# A nanobody against a PilZ domain-containing protein

How does a binder cover greasy side chains when positive and negative charges lie among them? That is the problem posed by this site on a PilZ domain-containing protein from an Acidobacteriota bacterium. Its strands and loops mix hydrophobic residues with glutamates and arginines, so a side chain that suits one neighbour may repel the next.

Target sequence: MHPGSVNLKSESPAHPTNKSDPDRRGATRYYFAAIAEIIDLDKPGELVSVTRDLSTSGCFVKTTTPFPTGTLVRIRITHSGAEFAAIGHVTANVTPTGMGIVFTEIESNDRAILEGWLADPLSNPPD

Starting nanobody: QVQLVEYGGGSVQAGGYLRLSCVASGSLSSFKLVGWYRQAPGKERELVASILSSETAKYADSVKGRFTISRDNAKNTVYLQMNSLKPEDTAVYYCAAYSLSGSRAGYWGQGTQVTVSS

Here is the predicted structure of the unmutated complex.
């Protein structure tokens, strides 16, 4: 089934939602698919999945087994041969299809990697 | 290598108090998160309290208002003040520290027993 087929008139490719849906924390959010390892620090456990979107302050991770809101996590995102890691927590944005994560502790090198991904036209082409 | 050692466990009656200490052999300030976990017999290990390098603390719902976590980086020590203890708090308490760089595995102490009798 092709969900994108439902909008027929100006058939848009998957647009970055962040161009028209600003983060309440002020960060621009981009559609961004990357492998994410999420470690539950409240109740030891691991989830490996793919992000739906990413900003400098957080991401949304696709999963049918989201962690509860407020769960403290360590997240590692891999893209283009580089790795980003942060401490964060699961936001109130928890749905049957995924969960939002806000990053709360990021080292300078990891912040530079993340910002480079989001600014790179090849990784996040402008519409 | 960083080693963590827990101190201050013991037996107390319900309503009593204990203060646990977690002493690190290396610089505690290099860890983004330090936490206290506990494991009761036959149960999974669970977070009790954690403190970030920013000193923001988080508590399990079952201990909010009764337990306080704090850190003293100068002494490489993290404390857990446990007030109004209940028999349900009986467990082995572990200190753990996590960093973002290098290994993703946490560093864990060997644990200290806390027993609360009714």
């Amino acid at each position: 089934m092709h969900p994108g087929s439902v909008n027929l008139k100006s058939e848009s490719p998957a647009h970055p939602t962040n161009k028209s849906d600003p983060d309440r924390r002020g960060a621009t959010r981009y559609y961004f698919a990357a492998i994410a390892e999420i470690i539950d620090l409240d109740k030891p456990g691991e989830l490996v999945s793919v992000t739906r979107d990413l900003s400098t302050s957080g991401c949304f991770v696709k999963t049918t087994t989201p962690f509860p809101t407020g769960t403290l996590v360590r997240i590692r995102i891999t893209h283009s041969g580089a790795e980003f890691a942060a401490i964060g927590h699961v936001t109130a944005n928890v749905t049957p299809t995924g969960m939002g994560i806000v990053f709360t502790e990021i080292e300078s090198n990891d912040r530079a990697i993340l910002e480079g991904w989001l600014a790179d036209p090849l990784s996040n082409p402008p519409d | 290598q960083v080693q963590l050692v827990e101190y201050g466990g013991g037996s107390v009656q319900a309503g009593g108090y204990l203060r646990l200490s977690c002493v690190a052999s290396g610089s505690l300030s290099s860890f983004k998160l330090v936490g206290w976990y506990r494991q009761a017999p036959g149960k999974e290990r669970e977070l009790v309290a954690s403190i970030l390098s920013s000193e923001t603390a988080k508590y399990a719902d079952s201990v909010k208002g009764r337990f306080t976590i704090s850190r003293d980086n100068a002494k490489n020590t993290v404390y857990l003040q446990m007030n109004s203890l209940k028999p349900e708090d009986t467990a082995v308490y572990y200190c753990a520290a996590y960093s973002l760089s290098g290994s993703r595995a946490g560093y864990w102490g060997q644990g200290t027993q806390v027993t609360v009798s009714s």

All structures here are modelled, and every verdict on binding is a computed judgment of the interface, not a measurement. Residues are numbered sequentially along each chain, without an antibody numbering scheme. Swaps are always in the binder, and each mutant is compared with the baseline, the best design up to that point.

## CDR2, CDR1 and nearby contacts

Q: Is predicted binding tighter or looser after S53E and L100I?

A: Looser, by prediction. In the baseline, binder S53 in CDR2 hydrogen-bonds to target E105, while L100 in CDR3 rests against target R74, A85, A86, I87 and E107. The mutant cannot be placed reliably, so its contacts are unknown. A glutamate could repel target E105, and isoleucine, which branches nearer the backbone, could fit the leucine's spot poorly. Either swap may be responsible.

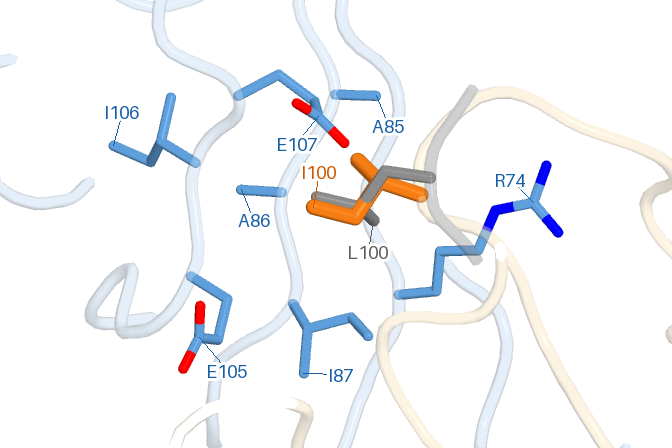
L100I, with the old side chain in gray, the new one in orange, and target residues including R74, A85, A86, I87 and E107 in blue. Each close-up shows one of several predicted models, with close polar atoms joined by dashes; only those that persist from model to model count as bonds in the text.

Q: What is the net predicted effect of S53G?

A: A net loss in computed binding. Glycine removes the hydroxyl that binder S53 offers to target E105, and no dependable pose emerges. Because this swap comes alone, the serine evidently matters in this baseline, perhaps for its hydrogen bond and perhaps because glycine makes CDR2 floppier.

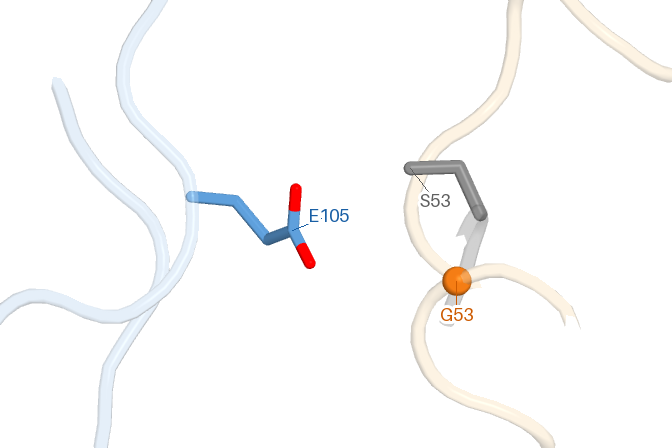
S53G beside target E105.

Q: Should the pairing of L33T and Y98I be avoided?

A: Yes, predicted binding drops. Binder L33 in CDR1 lies against target L72, and Y98 in CDR3 against target L41. Threonine is smaller and more polar than leucine, and isoleucine lacks tyrosine's broad ring. Both could reduce hydrophobic coverage, but the mutant's position is uncertain and the two effects cannot be separated.

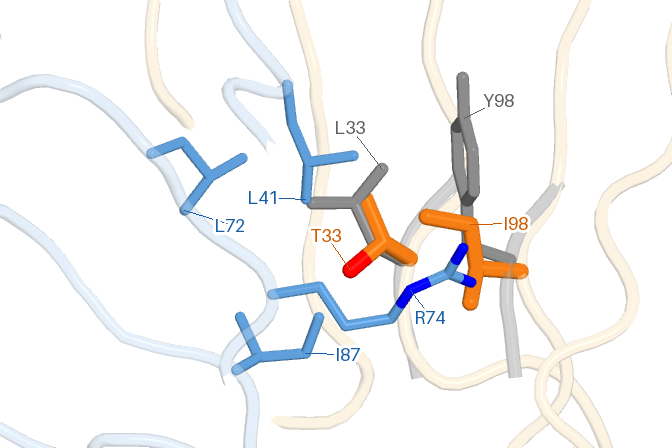
Y98I and L33T laid onto the earlier design's pose, with target L41, L72, R74 and I87.

Q: Is the mutant with K32P and S50T expected to hold the target more tightly?

A: Seemingly not; its modelled grip loosens. Binder K32 in CDR1 leans on target E107, whereas S50 in CDR2 only grazes target L72. Proline removes a positive charge beside an acidic residue and constrains the backbone, while threonine adds a methyl group. With no trustworthy pose, the loss of lysine is only a suspect.

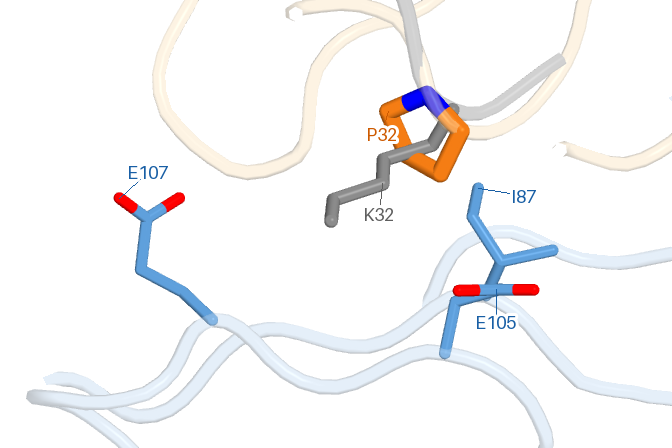
K32P near target I87, E105 and E107.

Q: Could S50I weaken the interaction?

A: Unlikely; it is predicted to stay similar. Isoleucine turns the serine's glancing touch into real contact with target L72. However, binder L33 loses its own contact with that leucine, and binder K58 loses its salt bridge to target D42 and its hydrogen bond to the backbone of target G70. The gain and losses appear to cancel, and the starting design remains the baseline.

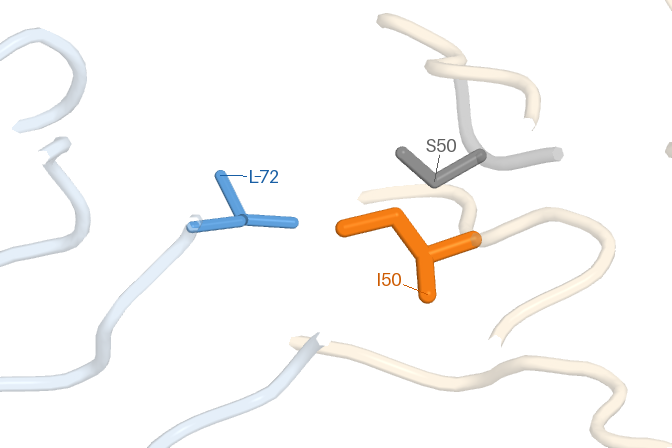
S50I beside target L72.

## CDR3 and the target's charged strands

Q: If S53P, Y98H, S101G and R104Y were made together, would binding suffer?

A: Yes, it is predicted to suffer. Proline cannot supply binder S53's hydrogen bond to target E105, and histidine offers target L41 a smaller, more polar ring. Tyrosine cannot keep binder R104's salt bridge to target E37, while binder S101 has no lasting contact to lose. The mutant finds no convincing placement, and no individual swap can be blamed.

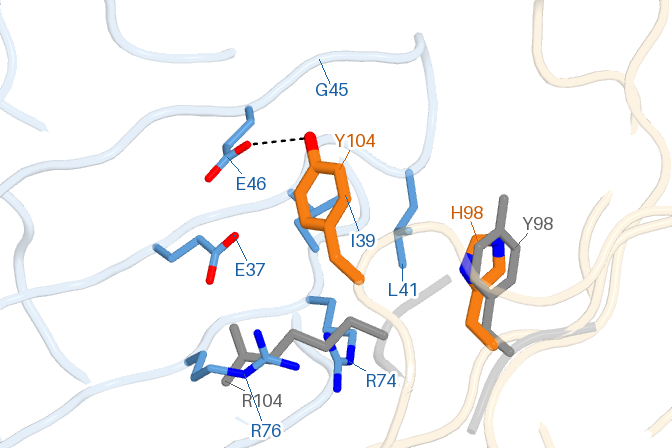
R104Y and Y98H, with target residues including E37, I39, L41, R74 and R76.

Q: Is predicted binding tighter or looser after Y98G and S101H?

A: Looser, in the model. Glycine strips away the ring that meets target L41, and histidine adds bulk at a position with no stable target contact. The resulting pose is unreliable. Losing the ring is a plausible cause, although the histidine may contribute.

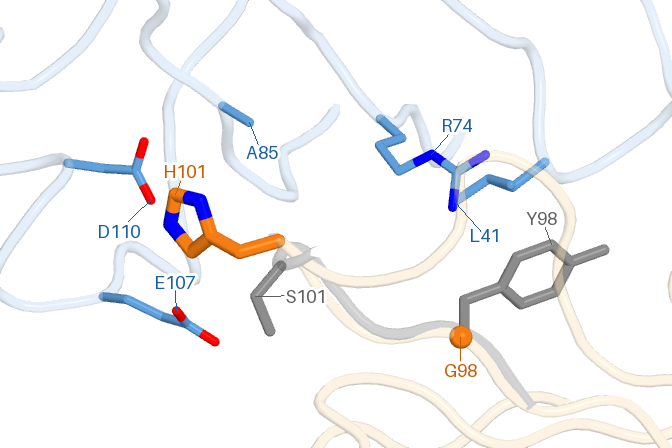
S101H and Y98G laid onto the earlier design's pose, with target L41, R74, A85, E107 and D110.

Q: What is the net predicted effect of R104M?

A: A net gain in computed binding. Binder R104 forms a salt bridge with target E37 and a backbone hydrogen bond to target R74, but it also holds its positive charge close to target R76. Neutral methionine instead nestles among target E37, I39, R74 and R76. Elsewhere, binder Y37 gains side-chain contact with target L41, binder Y98 meets target R74, and the backbone of binder L100 hydrogen-bonds to that same arginine.

Relief from repulsion, together with closer packing, seems to outweigh the lost salt bridge. This mutant becomes the baseline.

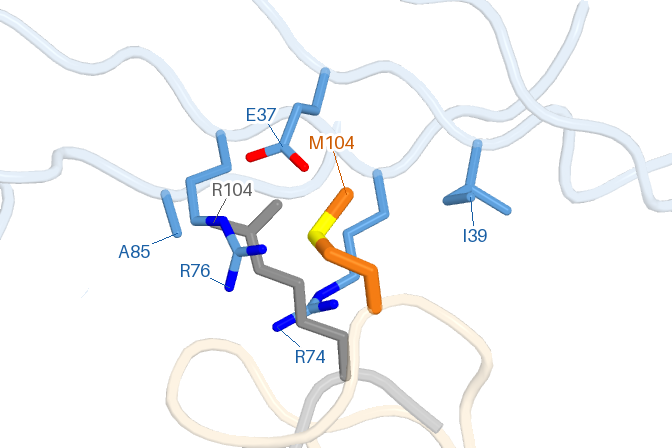
R104M among target E37, I39, R74, R76 and A85.

Q: Should the pairing of L28I and M104S be avoided?

A: No, it boosts predicted binding. Binder position 28 in CDR1 makes no consistent target contact with either side chain. Serine at 104 gives up most of methionine's packing, but still touches target I39 and adds a hydrogen bond to target E46.

The surrounding contacts shift too. Binder L33 reaches target L41, binder S54 bonds to target E105, and the backbone bond from binder L100 moves from target R74 to R76. The packing that binder Y37 and Y98 gained with methionine disappears. Bulk at 104 therefore seems unnecessary, though an indirect effect of L28I cannot be excluded. Both swaps enter the baseline.

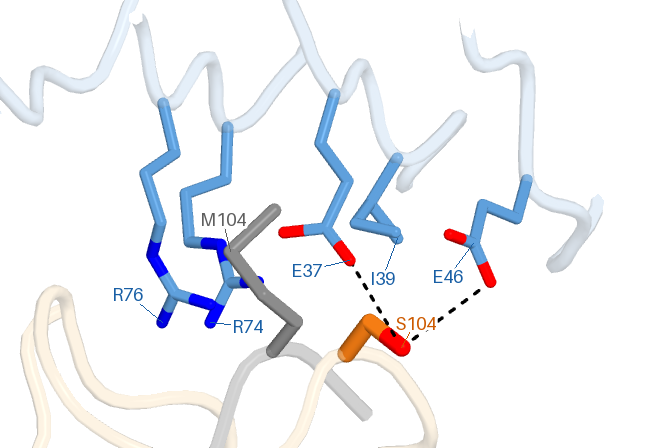
M104S with target E37, I39, E46, R74 and R76.

Q: Is the G106R mutant expected to hold the target more tightly?

A: Seemingly not; its modelled grip loosens sharply. Binder G106 in CDR3 has no persistent target contact, and the mutant has no credible pose, so contacts do not explain the result. The loop may need glycine's backbone freedom here, or may lack room for arginine.

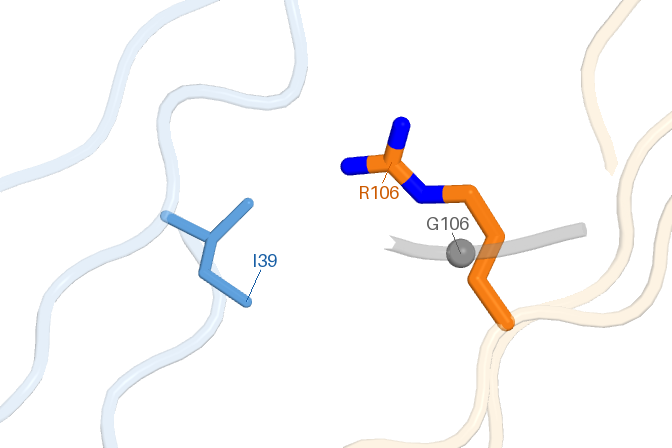
G106R near target I39.

## CDR1 and the acidic patch

Q: Could K32S with T56S weaken the interaction?

A: Yes, it is predicted to weaken it greatly. In this baseline, binder K32 lies along target I87 and E107 and forms salt bridges with target E105 and E107. The short, neutral serine only brushes these residues. Binder position 56 in CDR2 has no regular target contact before or after.

Binder L33 also shifts from target L41 to I87, and binder L100 and S101 lose their backbone bonds to target R76, with L100 bonding to target R74 instead. The missing reach and charge of lysine are the likeliest explanation, although T56S is not tested separately.

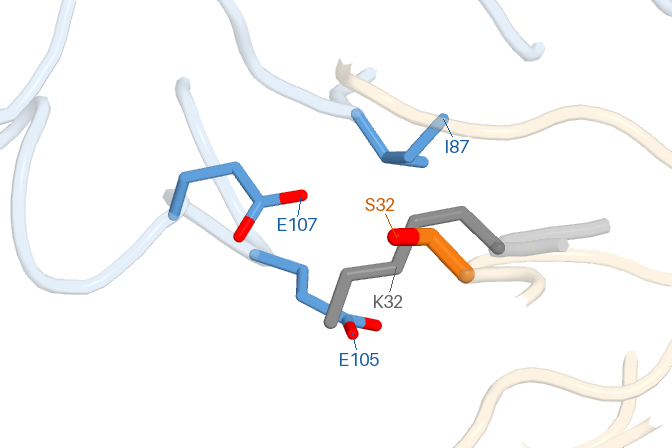
K32S facing target I87, E105 and E107.

Q: If K32S and G106R were made together, would binding suffer?

A: Yes, it is predicted to suffer badly. The mutant removes the lysine that pairs with target E105 and E107, replaces the non-contacting glycine in CDR3, and cannot be positioned with confidence. G106R causes a large drop by itself, so this result says little more about K32S.

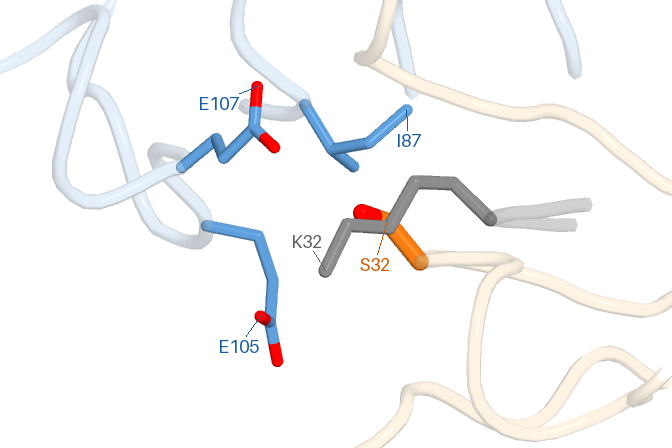
K32S with target I87, E105 and E107.

## CDR3 alongside the target's arginines

Q: Is predicted binding tighter or looser after G102I?

A: Much looser, by prediction. The backbone of binder G102 hydrogen-bonds to target R74 and R76, and the isoleucine mutant yields no reliable pose. Isoleucine still has backbone bonding groups, but its branched side chain probably blocks the close approach or loop shape that these bonds need.

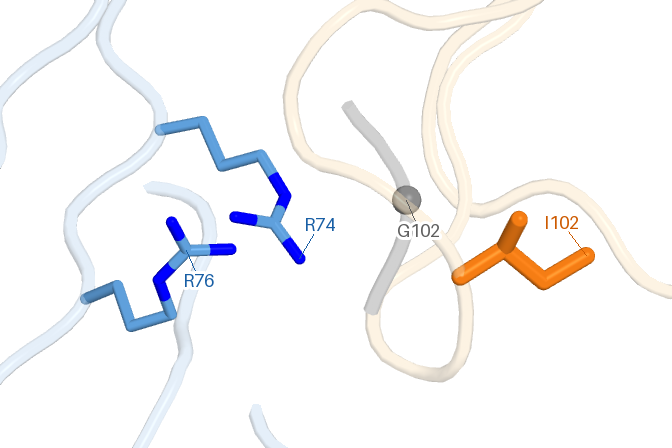
G102I beside target R74 and R76.

Q: What is the net predicted effect of S99Y, L100M, S101R and S104D?

A: A net gain in computed binding. Binder Y99 keeps the serine's backbone bond to target R74. Binder M100 still covers target A85, A86 and I87, though it lacks leucine's contact with target E107 and its backbone bond to target R76.

At binder 101, arginine trades another backbone bond to target R76 for salt bridges with target E83 and D110. It also hydrogen-bonds to the backbone of target E83 and rests on target A85. Binder D104 keeps contact with target I39 and forms salt bridges with target R74 and R76, although it sits close to the like charges of target E37 and E46, and the serine's bond to E46 is gone. In the framework, binder E44 now meets target K43.

Better charge matching is a reasonable inference, but no swap is isolated. All four enter the baseline.

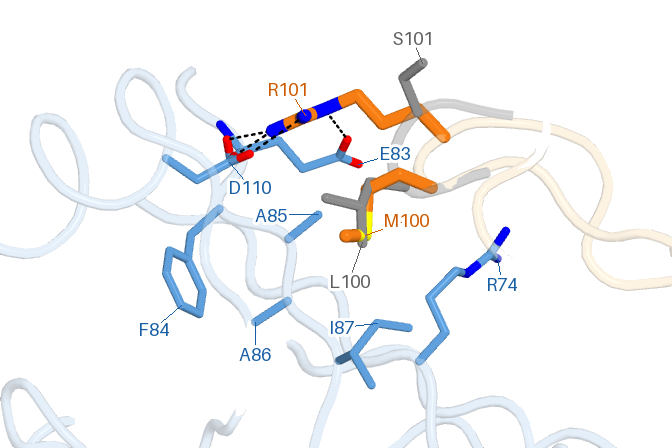
L100M and S101R, with target residues including E83, A85, A86, I87 and D110.

Q: Should the pairing of Y98I and M100Y be avoided?

A: Yes, predicted binding drops steeply. Binder Y98 now covers target I39 and L41, while flexible M100 lies over target A85, A86 and I87. The mutant removes a ring from the first patch and puts a rigid one on the second, and no dependable pose results. Either change could spoil the fit, so the baseline stays.

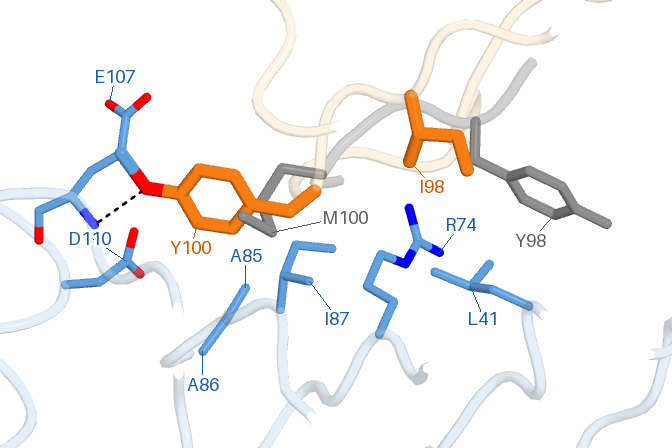
M100Y and Y98I, with target residues including L41, R74, A85, A86 and I87.

## The whole interface

The best design overall carries L28I, S99Y, L100M, S101R and R104D relative to the start, with position 104 passing through methionine and serine. It is predicted to bind far better than the starting nanobody, and its interface is modelled with confidence.

Final nanobody: QVQLVEYGGGSVQAGGYLRLSCVASGSISSFKLVGWYRQAPGKERELVASILSSETAKYADSVKGRFTISRDNAKNTVYLQMNSLKPEDTAVYYCAAYYMRGSDAGYWGQGTQVTVSS

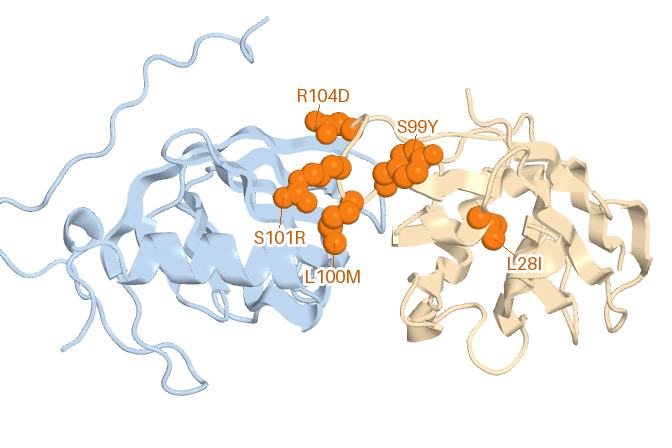
The whole final complex, with the target in pale blue, the binder in pale orange, and side chains that differ from the start as orange spheres.

## What this target wants from a binder

The predictions favor charges matched to their local surroundings. That means lysine at binder 32 facing target E105, and arginine at binder 101 reaching target E83 and D110. At binder 104, beside target R74 and R76, methionine improves on arginine, and serine and aspartate each appear in further improved designs.

They also favor hydrophobic coverage, with binder L33 and Y98 over target L41, and leucine or methionine at binder 100 over target A85, A86 and I87. Every mutant that replaces Y98 fares worse, though always with other swaps present. The rest of the modelled interface includes binder Y37, L47 and K58 along the target loop at L41 and D42, and binder S54 bonded to target E105.

The predictions argue against bulky replacements for binder G102 and G106, glycine in place of S53, and probably the loss of K32. They also caution against judging any contact alone: a salt bridge can come with nearby repulsion, and added packing can displace contacts already in place.